A lysine in a loop of the target is the hub of this site: several binder residues, from two helices and the loop between them, gather around it. The target is a transcriptional regulatory protein, or one domain of it, and the binder is a 63-residue minibinder. Complexes and outcomes alike are computed, not measured: a model predicts each interface and scores the change in binding.

Target sequence: MSMDYINYKILEKLAENSRTPFSEIAEELKIATSTVHKRVQGLQESNIIEKFTLIVNPSPSSLNQITAYIGIEVEQEQDKLKKVIDKLKSVDEVLEIYETLEPYDIFIKVRAGGIYELKRNVIALLSQMEGVINVSSILTTVRHKEKTANINEPQV

Starting binder sequence: PTALVRRGMSLFLQMADLDTKSPRFKRLHAQNNAVADRMTDAEEEEVFAFVIRYHLEAEAANQ

Co-folded model of the target and the binder:
């Protein structure tokens, strides 16, 4: 599916709040509600919309979780990197996994119920994985912004 | 273009400058939904192409 003006506008609205009624989007764009339904279906079928999910509040007054970012250095053998990544995909505390150029080989976002849980369930696990050379962590304190998509119509 | 396509294009143009909260917009949008429900996929694509062209021309005029 090629991206057009209307598809960008639909994505913008859903990125702000995916619970926005399609009838409301249709009114704002001045198109038929059936058109919005068909366009969203097309965006899902083409995997431009990969999935609908939610952003949760991890603060102490809600889920009371901490967020950390972890850089992982892995042995340069081809099989080692893939094995570490495949294992990380199964770890519930791991929210995002990236392959990186430098200074790490893998960079991950993790969330856990406390600093000791993070150390035991994630950092210790990583340090014991075959092929893991080094694990470096950055603990965060305050989340000021979280946005899952940047939807910009290309300029001509 | 078919009569339905012409009606859809006309409804879009009538709504283009209206406040989306106004009673007139709400009535026109309901009519637009009813017309769109009767269209073939090809007819809907033709109206949609018109809407896209309208917005592209508006963007060009602002540059």
């Amino acid at each position: 599916m090629s991206m057009d003006y209307i598809n960008y506008k639909i994505l913008e609205k859903l990125a702000e709040n995916s619970r926005t009624p399609f009838s409301e989007i249709a009114e704002e764009l001045k198109i038929a509600t059936s058109t919005v339904h068909k366009r969203v279906q097309g965006l899902q079928e083409s995997n431009i919309i990969e999935k609908f999910t939610l952003i949760v509040n991890p603060s102490p007054s809600s889920l009371n979780q901490i967020t950390a970012y972890i850089g992982i250095e892995v042995e340069q053998e081809q099989d080692k990197l893939k094995k570490v990544i495949d294992k990380l995909k199964s770890v519930d505390e791991v929210l995002e996994i990236y392959e990186t150029l430098e200074p790490y080989d893998i960079f991950i976002k993790v969330r856990a119920g406390g600093i000791y849980e993070l150390k035991r369930n994630v950092i210790a696990l990583l340090s014991q994985m075959e092929g893991v050379i080094n694990v470096s962590s950055i603990l965060t304190t305050v989340r000021h912004k979280e946005k899952t998509a940047n939807i910009n119509e290309p300029q001509v | 273009p078919t009569a339905l396509v012409r009606r859809g294009m006309s409804l879009f143009l009538q709504m283009a400058d209206l406040d989306t909260k106004s009673p007139r917009f709400k009535r026109l949008h309901a009519q637009n939904n009813a017309v769109a429900d009767r269209m073939t996929d090809a007819e809907e694509e033709e109206v949609f192409a018109f809407v896209i062209r309208y917005h592209l021309e508006a963007e060009a005029a602002n540059q």

That lysine is the target's K30. In the starting model, the binder's F12 and F25 lie against it, while M15, A16 and L18 hydrogen-bond to it through their backbones. Nearby on the target are an acidic spot at E27, a basic stretch at K38 and R39, and a greasier area around Y5, I6 and I31. The starting binder is the first parent sequence; a variant replaces it only when predicted to bind better.

Is the L to F at position 18 variant a stronger binder? L18 sits in the loop between the binder's first two helices, and its backbone hydrogen-bonds to the target's K30.

Result: No, it's predicted to be a weaker binder, so the parent sequence stays. The model finds no dependable placement for F18. One possible reason is that the bulkier aromatic ring fits poorly in this loop.

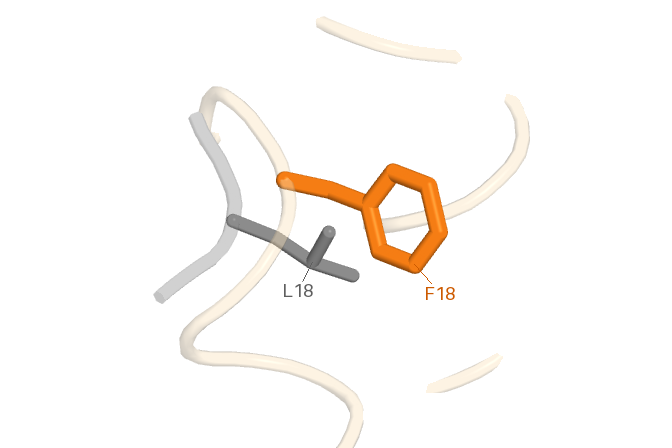
L to F at position 18, with the old side chain in gray and the new one in orange; no target residue (blue) is close enough to be drawn. These views use one predicted model apiece and draw its polar contacts as dashes; a bond that most other predictions lack is treated as absent in the text.

I am working through a panel of designs and would really appreciate your view: does D to S at position 41 make the binder stick better to the target? D41, on the binder's third helix, forms a salt bridge with the target's K38.

Result: No, predicted binding stays roughly where it was, and the parent sequence is kept. S41 has no lasting contact, and the backbone bonds from M15, A16 and L18 to K30 also disappear. Perhaps the loss is tolerated because the binder's E44 still offers K38 a negative charge.

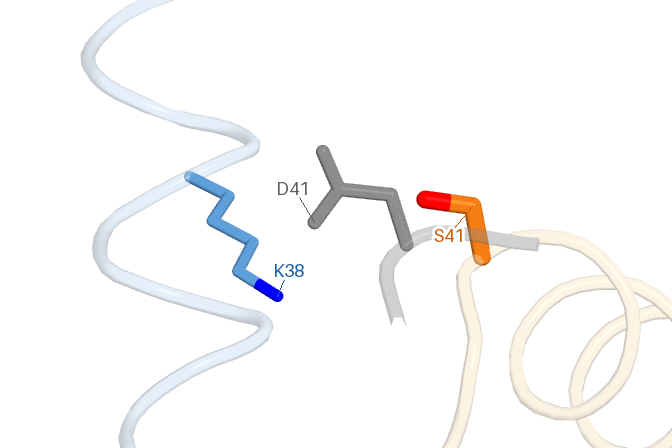
D to S at position 41, shown with the target's K38.

Evaluate T to P at position 20 together with K to I at position 26: better binder, worse binder, or equivalent? T20, in the loop, only grazes the target's E27, E28 and K30. K26, on the second helix, lies along E27 and forms a salt bridge with it.

Result: Worse binder, by prediction; the parent sequence stands. Neither new residue can be placed reliably. Isoleucine cannot replace lysine's charge opposite E27, which may contribute, but the two substitutions are not separated.

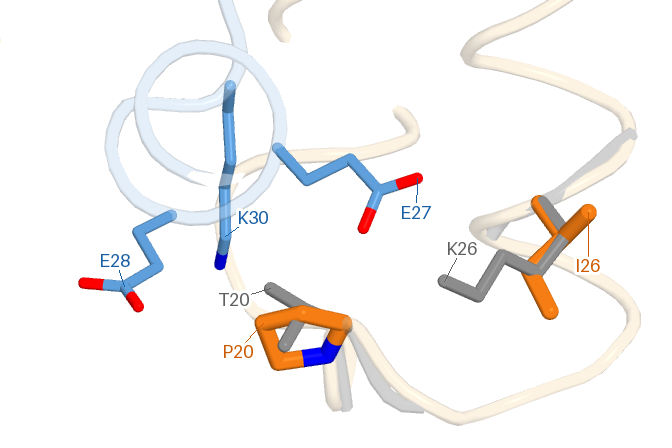
T to P at position 20 and K to I at position 26, laid onto the parent's pose near the target's E27, E28 and K30.

Is the A to D at position 16 variant a stronger binder? A16 is on the first helix, and its backbone hydrogen-bonds to the target's K30.

Result: No, a weaker binder is predicted, and the parent sequence remains. An acid near a lysine sounds attractive, yet the model offers no trustworthy pose for D16. The contacts therefore don't explain the loss.

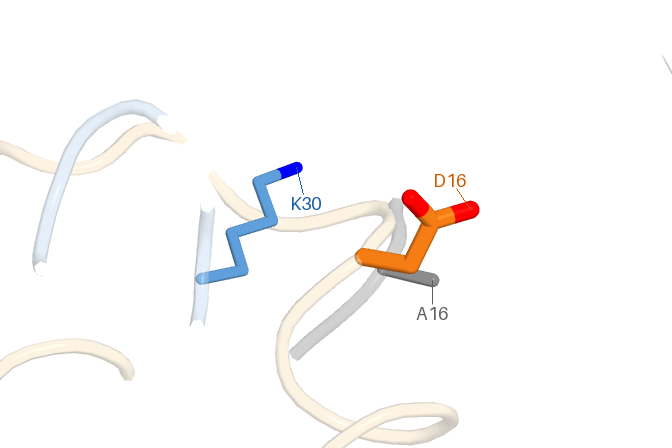
A to D at position 16, laid onto the parent's pose beside the target's K30.

I have another pair to weigh up: do A to T at position 16 and A to R at position 36 make the binder stick better to the target? A16 makes the same backbone bond to K30, while A36, on the second helix, lightly brushes the target's A32 and S34.

Result: No, the pair is predicted to make binding worse, and the parent sequence is retained. Neither new side chain is confidently positioned. R36 would bring positive charge towards a target surface that already carries K38, a possible penalty, though A16T may share the blame.

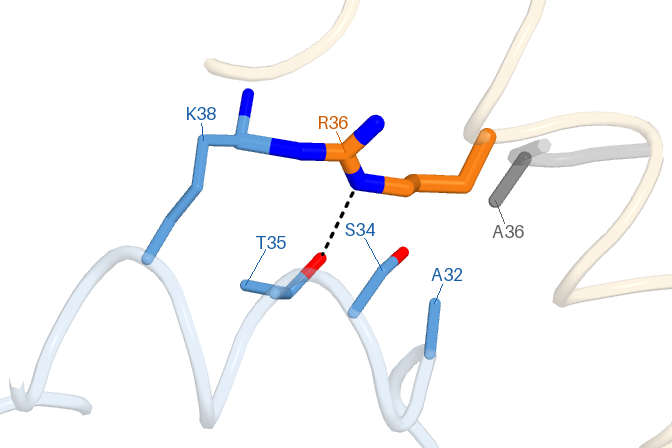
A to R at position 36, shown with the target's A32, S34, T35 and K38.

Evaluate F to M at position 48: better binder, worse binder, or equivalent? F48, on the third helix, lies against the target's D4, I6, T35 and R39.

Result: Better binder, and by a large predicted margin; this variant becomes the parent sequence. M48 now rests on I31 and T35, and the binder's E44 gains a hydrogen bond to T35. Some bonds to K30 and T33 are lost. Methionine, greasy but more flexible than phenylalanine, may simply suit this patch better.

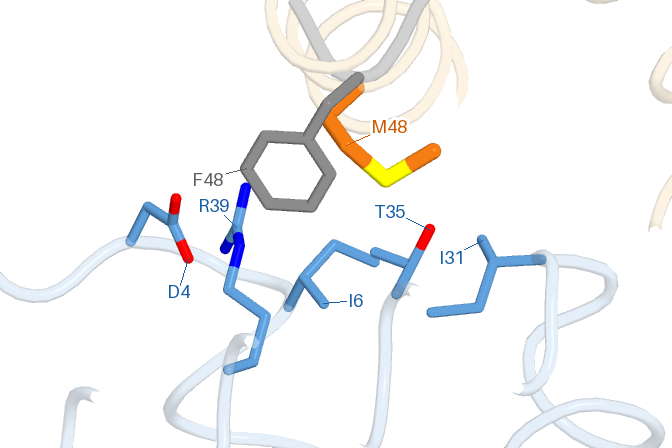
F to M at position 48, shown with the target's D4, I6, I31, T35 and R39.

Is the variant with F to H at position 25 and H to Y at position 55 a stronger binder? F25 covers the target's E27 and K30 from the second helix; H55, on the third, sits against the target's Y5.

Result: No, it's predicted to be a far weaker binder, and the F48M parent sequence stays. The model commits to no pose, so the contacts cannot say why, or which substitution is responsible.

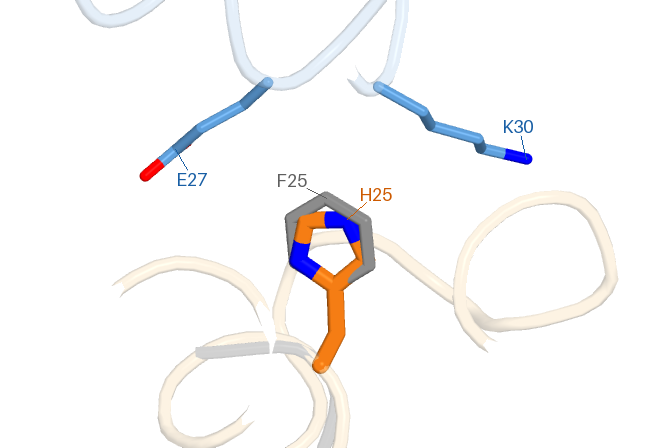
F to H at position 25, laid onto the parent's pose near the target's E27 and K30.

Next on my list is a small change: does E to D at position 45 make the binder stick better to the target? E45, on the third helix, forms a salt bridge with the target's R39.

Result: No, predicted binding gets worse, and the parent sequence is unchanged. D45 keeps the negative charge but holds no steady contact. Aspartate's shorter side chain probably falls short of R39.

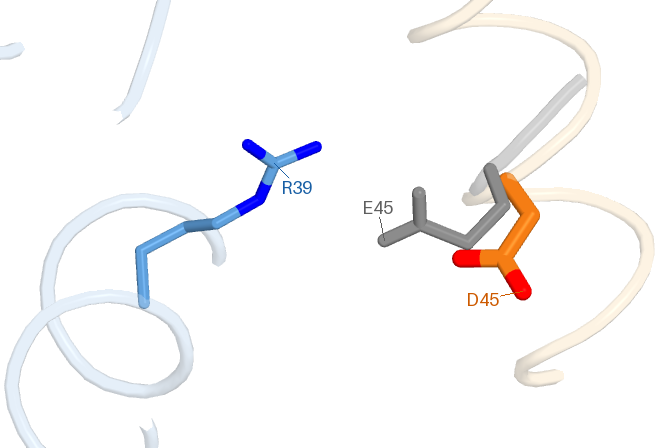
E to D at position 45, shown with the target's R39.

Evaluate F to H at position 25 with A to Y at position 36: better binder, worse binder, or equivalent? F25 still covers the target's E27 and K30, and A36 makes only slight contact with A32 and S34.

Result: Better binder, according to the model, and the new parent sequence. H25 stays against E27 and K30 while adding hydrogen bonds to K30 and to E27's backbone; Y36 settles on A32. Histidine plausibly helps by combining a ring with polar groups, but the pair shares the credit. The gain comes despite the loss of D41's salt bridge with K38.

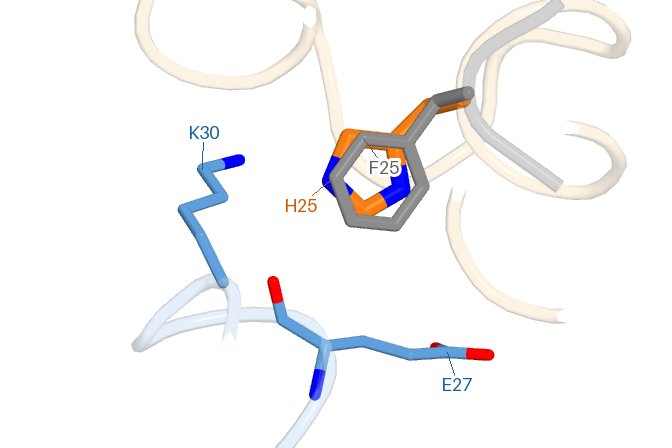
F to H at position 25, shown with the target's E27 and K30.

Is the M to H at position 48 variant a stronger binder? M48 now touches the target's I6, I31 and T35.

Result: No, a far weaker binder is predicted, and the parent sequence holds. H48 gains a hydrogen bond to T35 but loses its contact with I31, and E44 loses its own bond to T35. A polar ring is likely a poor exchange for a greasy chain beside isoleucines.

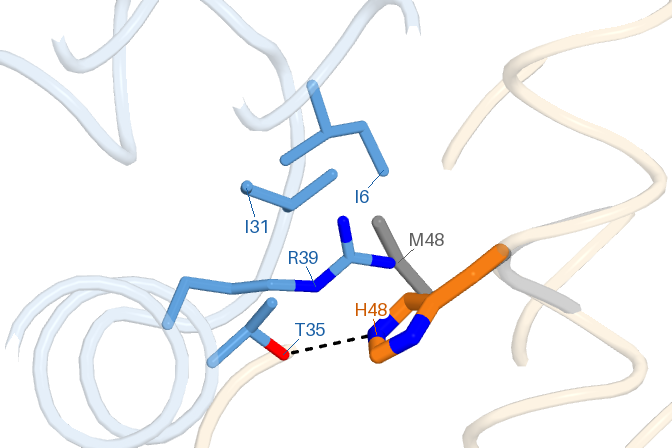
M to H at position 48, shown with the target's I6, I31, T35 and R39.

I would value your view on this pair too: do N to T at position 32 and H to S at position 55 make the binder stick better to the target? N32, on the second helix, is only marginally near the target's K30, I31 and A32; H55 rests on Y5.

Result: No, binding is predicted to become much worse, and the parent sequence stays. There is no reliable pose to read. Serine is small and has no ring to cover Y5, which may matter, but N32T is not ruled out.

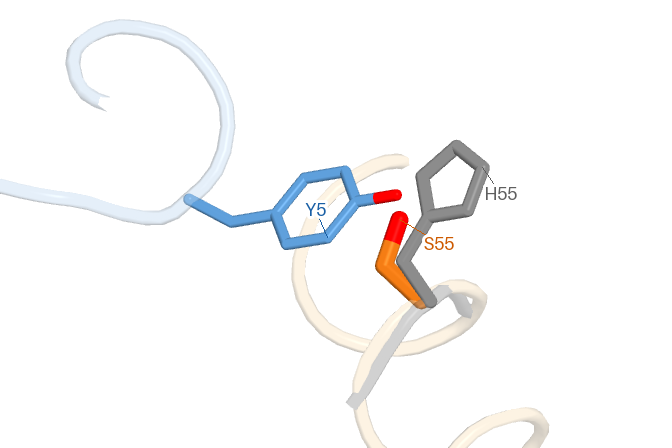
H to S at position 55, laid onto the parent's pose near the target's Y5.

Evaluate H to Q at position 25 with E to K at position 44: better binder, worse binder, or equivalent? H25 contacts and hydrogen-bonds with the target's E27 and K30. E44, on the third helix, hydrogen-bonds to T35 and forms a salt bridge with K38.

Result: Worse binder, by a wide predicted margin; the parent sequence is kept. The pose is again uncertain. K44 would set positive charge against K38, a likely source of repulsion, though H25Q could also contribute.

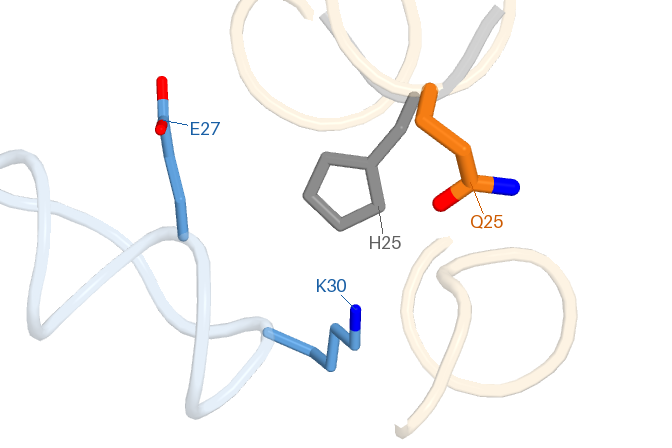
H to Q at position 25, laid onto the parent's pose near the target's E27 and K30.

Is the variant with E to N at position 44 and E to Q at position 59 a stronger binder? E44 holds the target's T35 and K38. E59, further along the third helix, touches Y5 but lies close to E153, a like charge.

Result: No, the prediction is a weaker binder, and the parent sequence remains. Q59 hydrogen-bonds to E153 and reaches V156, and D41 regains its salt bridge with K38. N44 keeps T35 but, being uncharged, loses its own salt bridge, which may outweigh those gains.

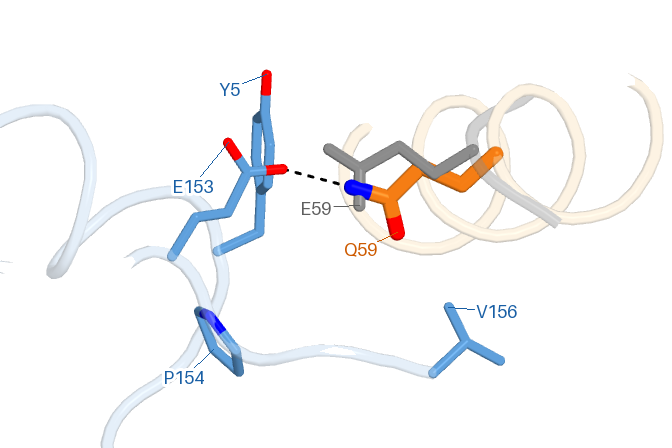
E to Q at position 59, shown with the target's Y5, E153, P154 and V156.

Position 44 comes up again, this time alone: does E to I make the binder stick better to the target? The parent's E44 still bonds to the target's T35 and K38.

Result: No, binding is predicted to be worse, and the parent sequence stands. I44 only skims T35, and D41's renewed salt bridge with K38 does not make up the difference. A greasy side chain cannot supply the charge or hydrogen bond that glutamate offers here.

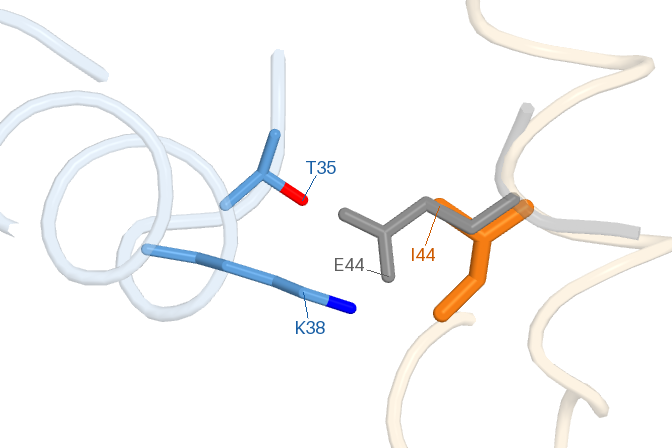
E to I at position 44, shown with the target's T35 and K38.

Evaluate E to Q at position 44: better binder, worse binder, or equivalent? The starting contacts are the same, a hydrogen bond to the target's T35 and a salt bridge with K38.

Result: Worse binder, and predicted to be far worse; the parent sequence is unchanged. Q44 hydrogen-bonds to K38 but loses T35. Glutamine is close to glutamate in size, so the missing negative charge is the likeliest reason.

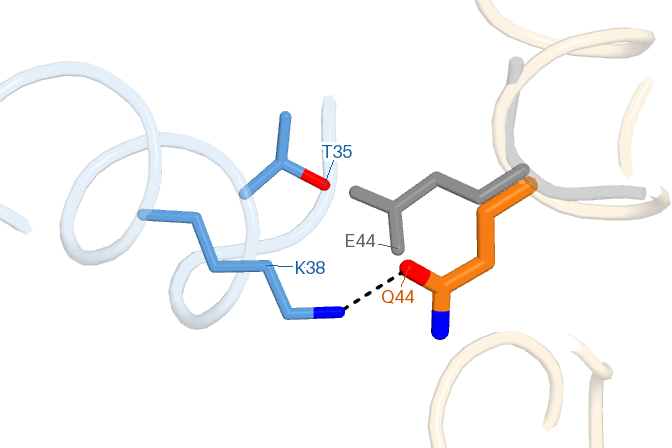
E to Q at position 44, shown with the target's T35 and K38.

Is the variant with S to D at position 22 and H to Y at position 55 a stronger binder? S22, in the loop, has no steady contact, and H55 lies against the target's Y5.

Result: Yes, a stronger binder is predicted, and it becomes the parent sequence. Y55 covers Y5, I6 and L29 and hydrogen-bonds to L29's backbone. D22 still touches nothing steadily. Tyrosine's larger ring offers a plausible reason, although S22D has not been tested apart.

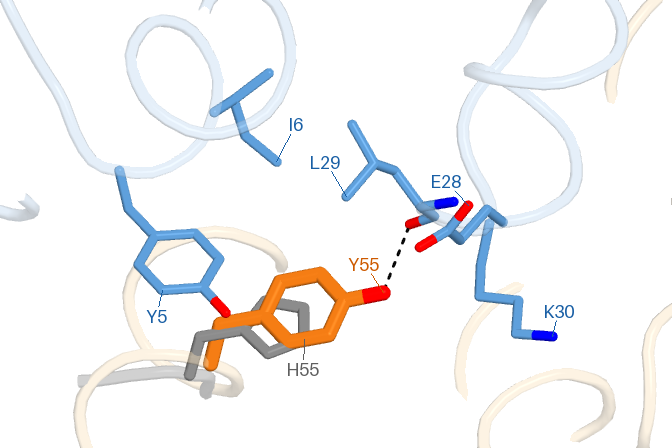
H to Y at position 55, shown with the target's Y5, I6, E28, L29 and K30.

One more pair puzzles me: do F to M at position 12 and E to H at position 44 make the binder stick better to the target? F12, on the first helix, lies on the target's K30; E44 holds T35 and K38.

Result: No, predicted binding is much worse, and the parent sequence stays. M12 hardly meets K30, and H44 keeps T35 but loses the salt bridge. Contacts from L18 to K30 and T20 to E27 vanish too. Losing both an aromatic ring and a negative charge may explain it, in unknown shares.

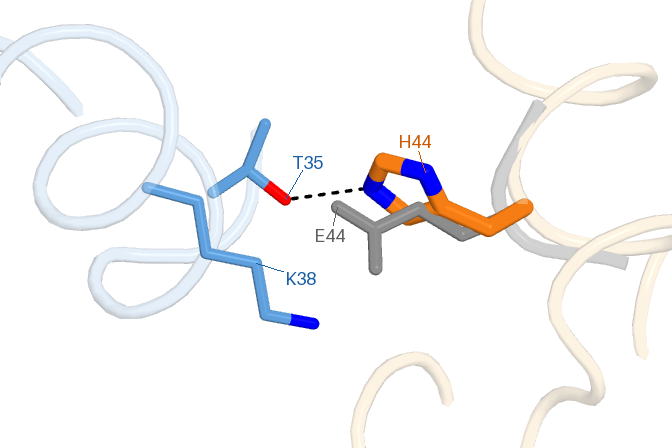
E to H at position 44, shown with the target's T35 and K38.

Evaluate N to G at position 33 with M to F at position 48: better binder, worse binder, or equivalent? N33, on the second helix, hydrogen-bonds to the backbone of the target's T33, while M48 touches I6, I31 and T35.

Result: Worse binder, far worse by prediction, so the parent sequence is kept. No pose is dependable. Glycine has no side chain to make N33's bond, and F48 restores the original ring; either could be costly.

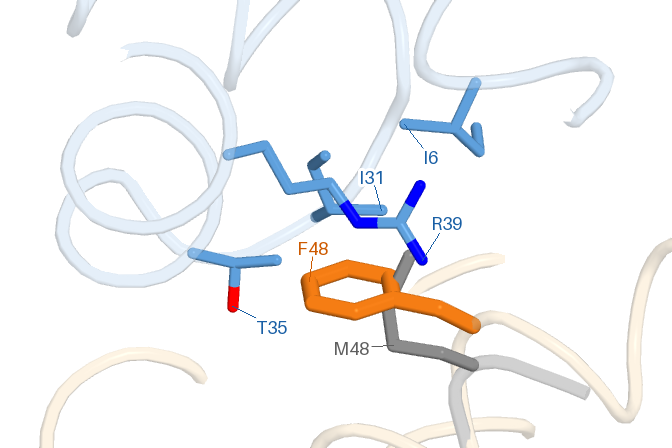
M to F at position 48, laid onto the parent's pose near the target's I6, I31, T35 and R39.

The best design overall is therefore the S22D and H55Y variant, which also carries F48M, F25H and A36Y. It is predicted to bind far better than the starting binder.

Final binder sequence: PTALVRRGMSLFLQMADLDTKDPRHKRLHAQNNAVYDRMTDAEEEEVMAFVIRYYLEAEAANQ

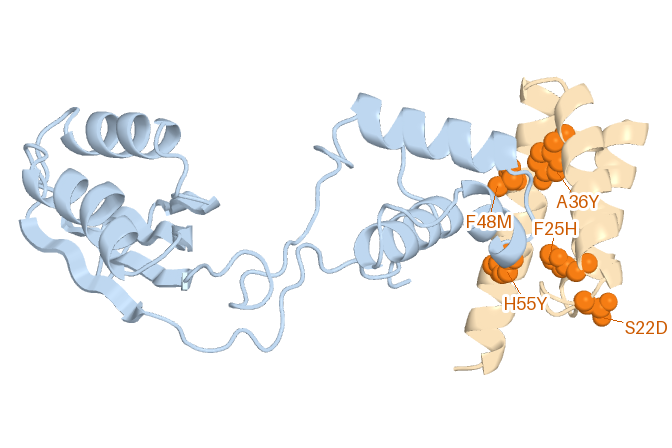
The whole final complex, with the target in pale blue, the binder in pale orange, and the side chains that differ from the start as orange spheres.

What does this target want from a binder? The predictions favor a negative charge at position 44, facing the target's K38 and T35: isoleucine and glutamine each lose on their own, and asparagine, lysine and histidine lose in pairs. At position 48 they favor flexible, greasy methionine against I6, I31 and T35, over phenylalanine or histidine.

Around K30, they favor keeping F12, L18 and A16, with histidine at position 25 when tyrosine is at 36. That histidine fails in an earlier pair with Y55, before Y36 is present, so context matters. Tyrosine at position 55 looks well suited to Y5, I6 and L29, though its success comes alongside D22.

What should be avoided? Chiefly, losing the acid at 44 or putting a polar ring at 48. Shortening E45 also hurts in the one background tested, whereas D41 tolerates serine in the starting design. Whether E59 should lose its charge near E153 remains open, because glutamine there is tried only alongside a change at 44.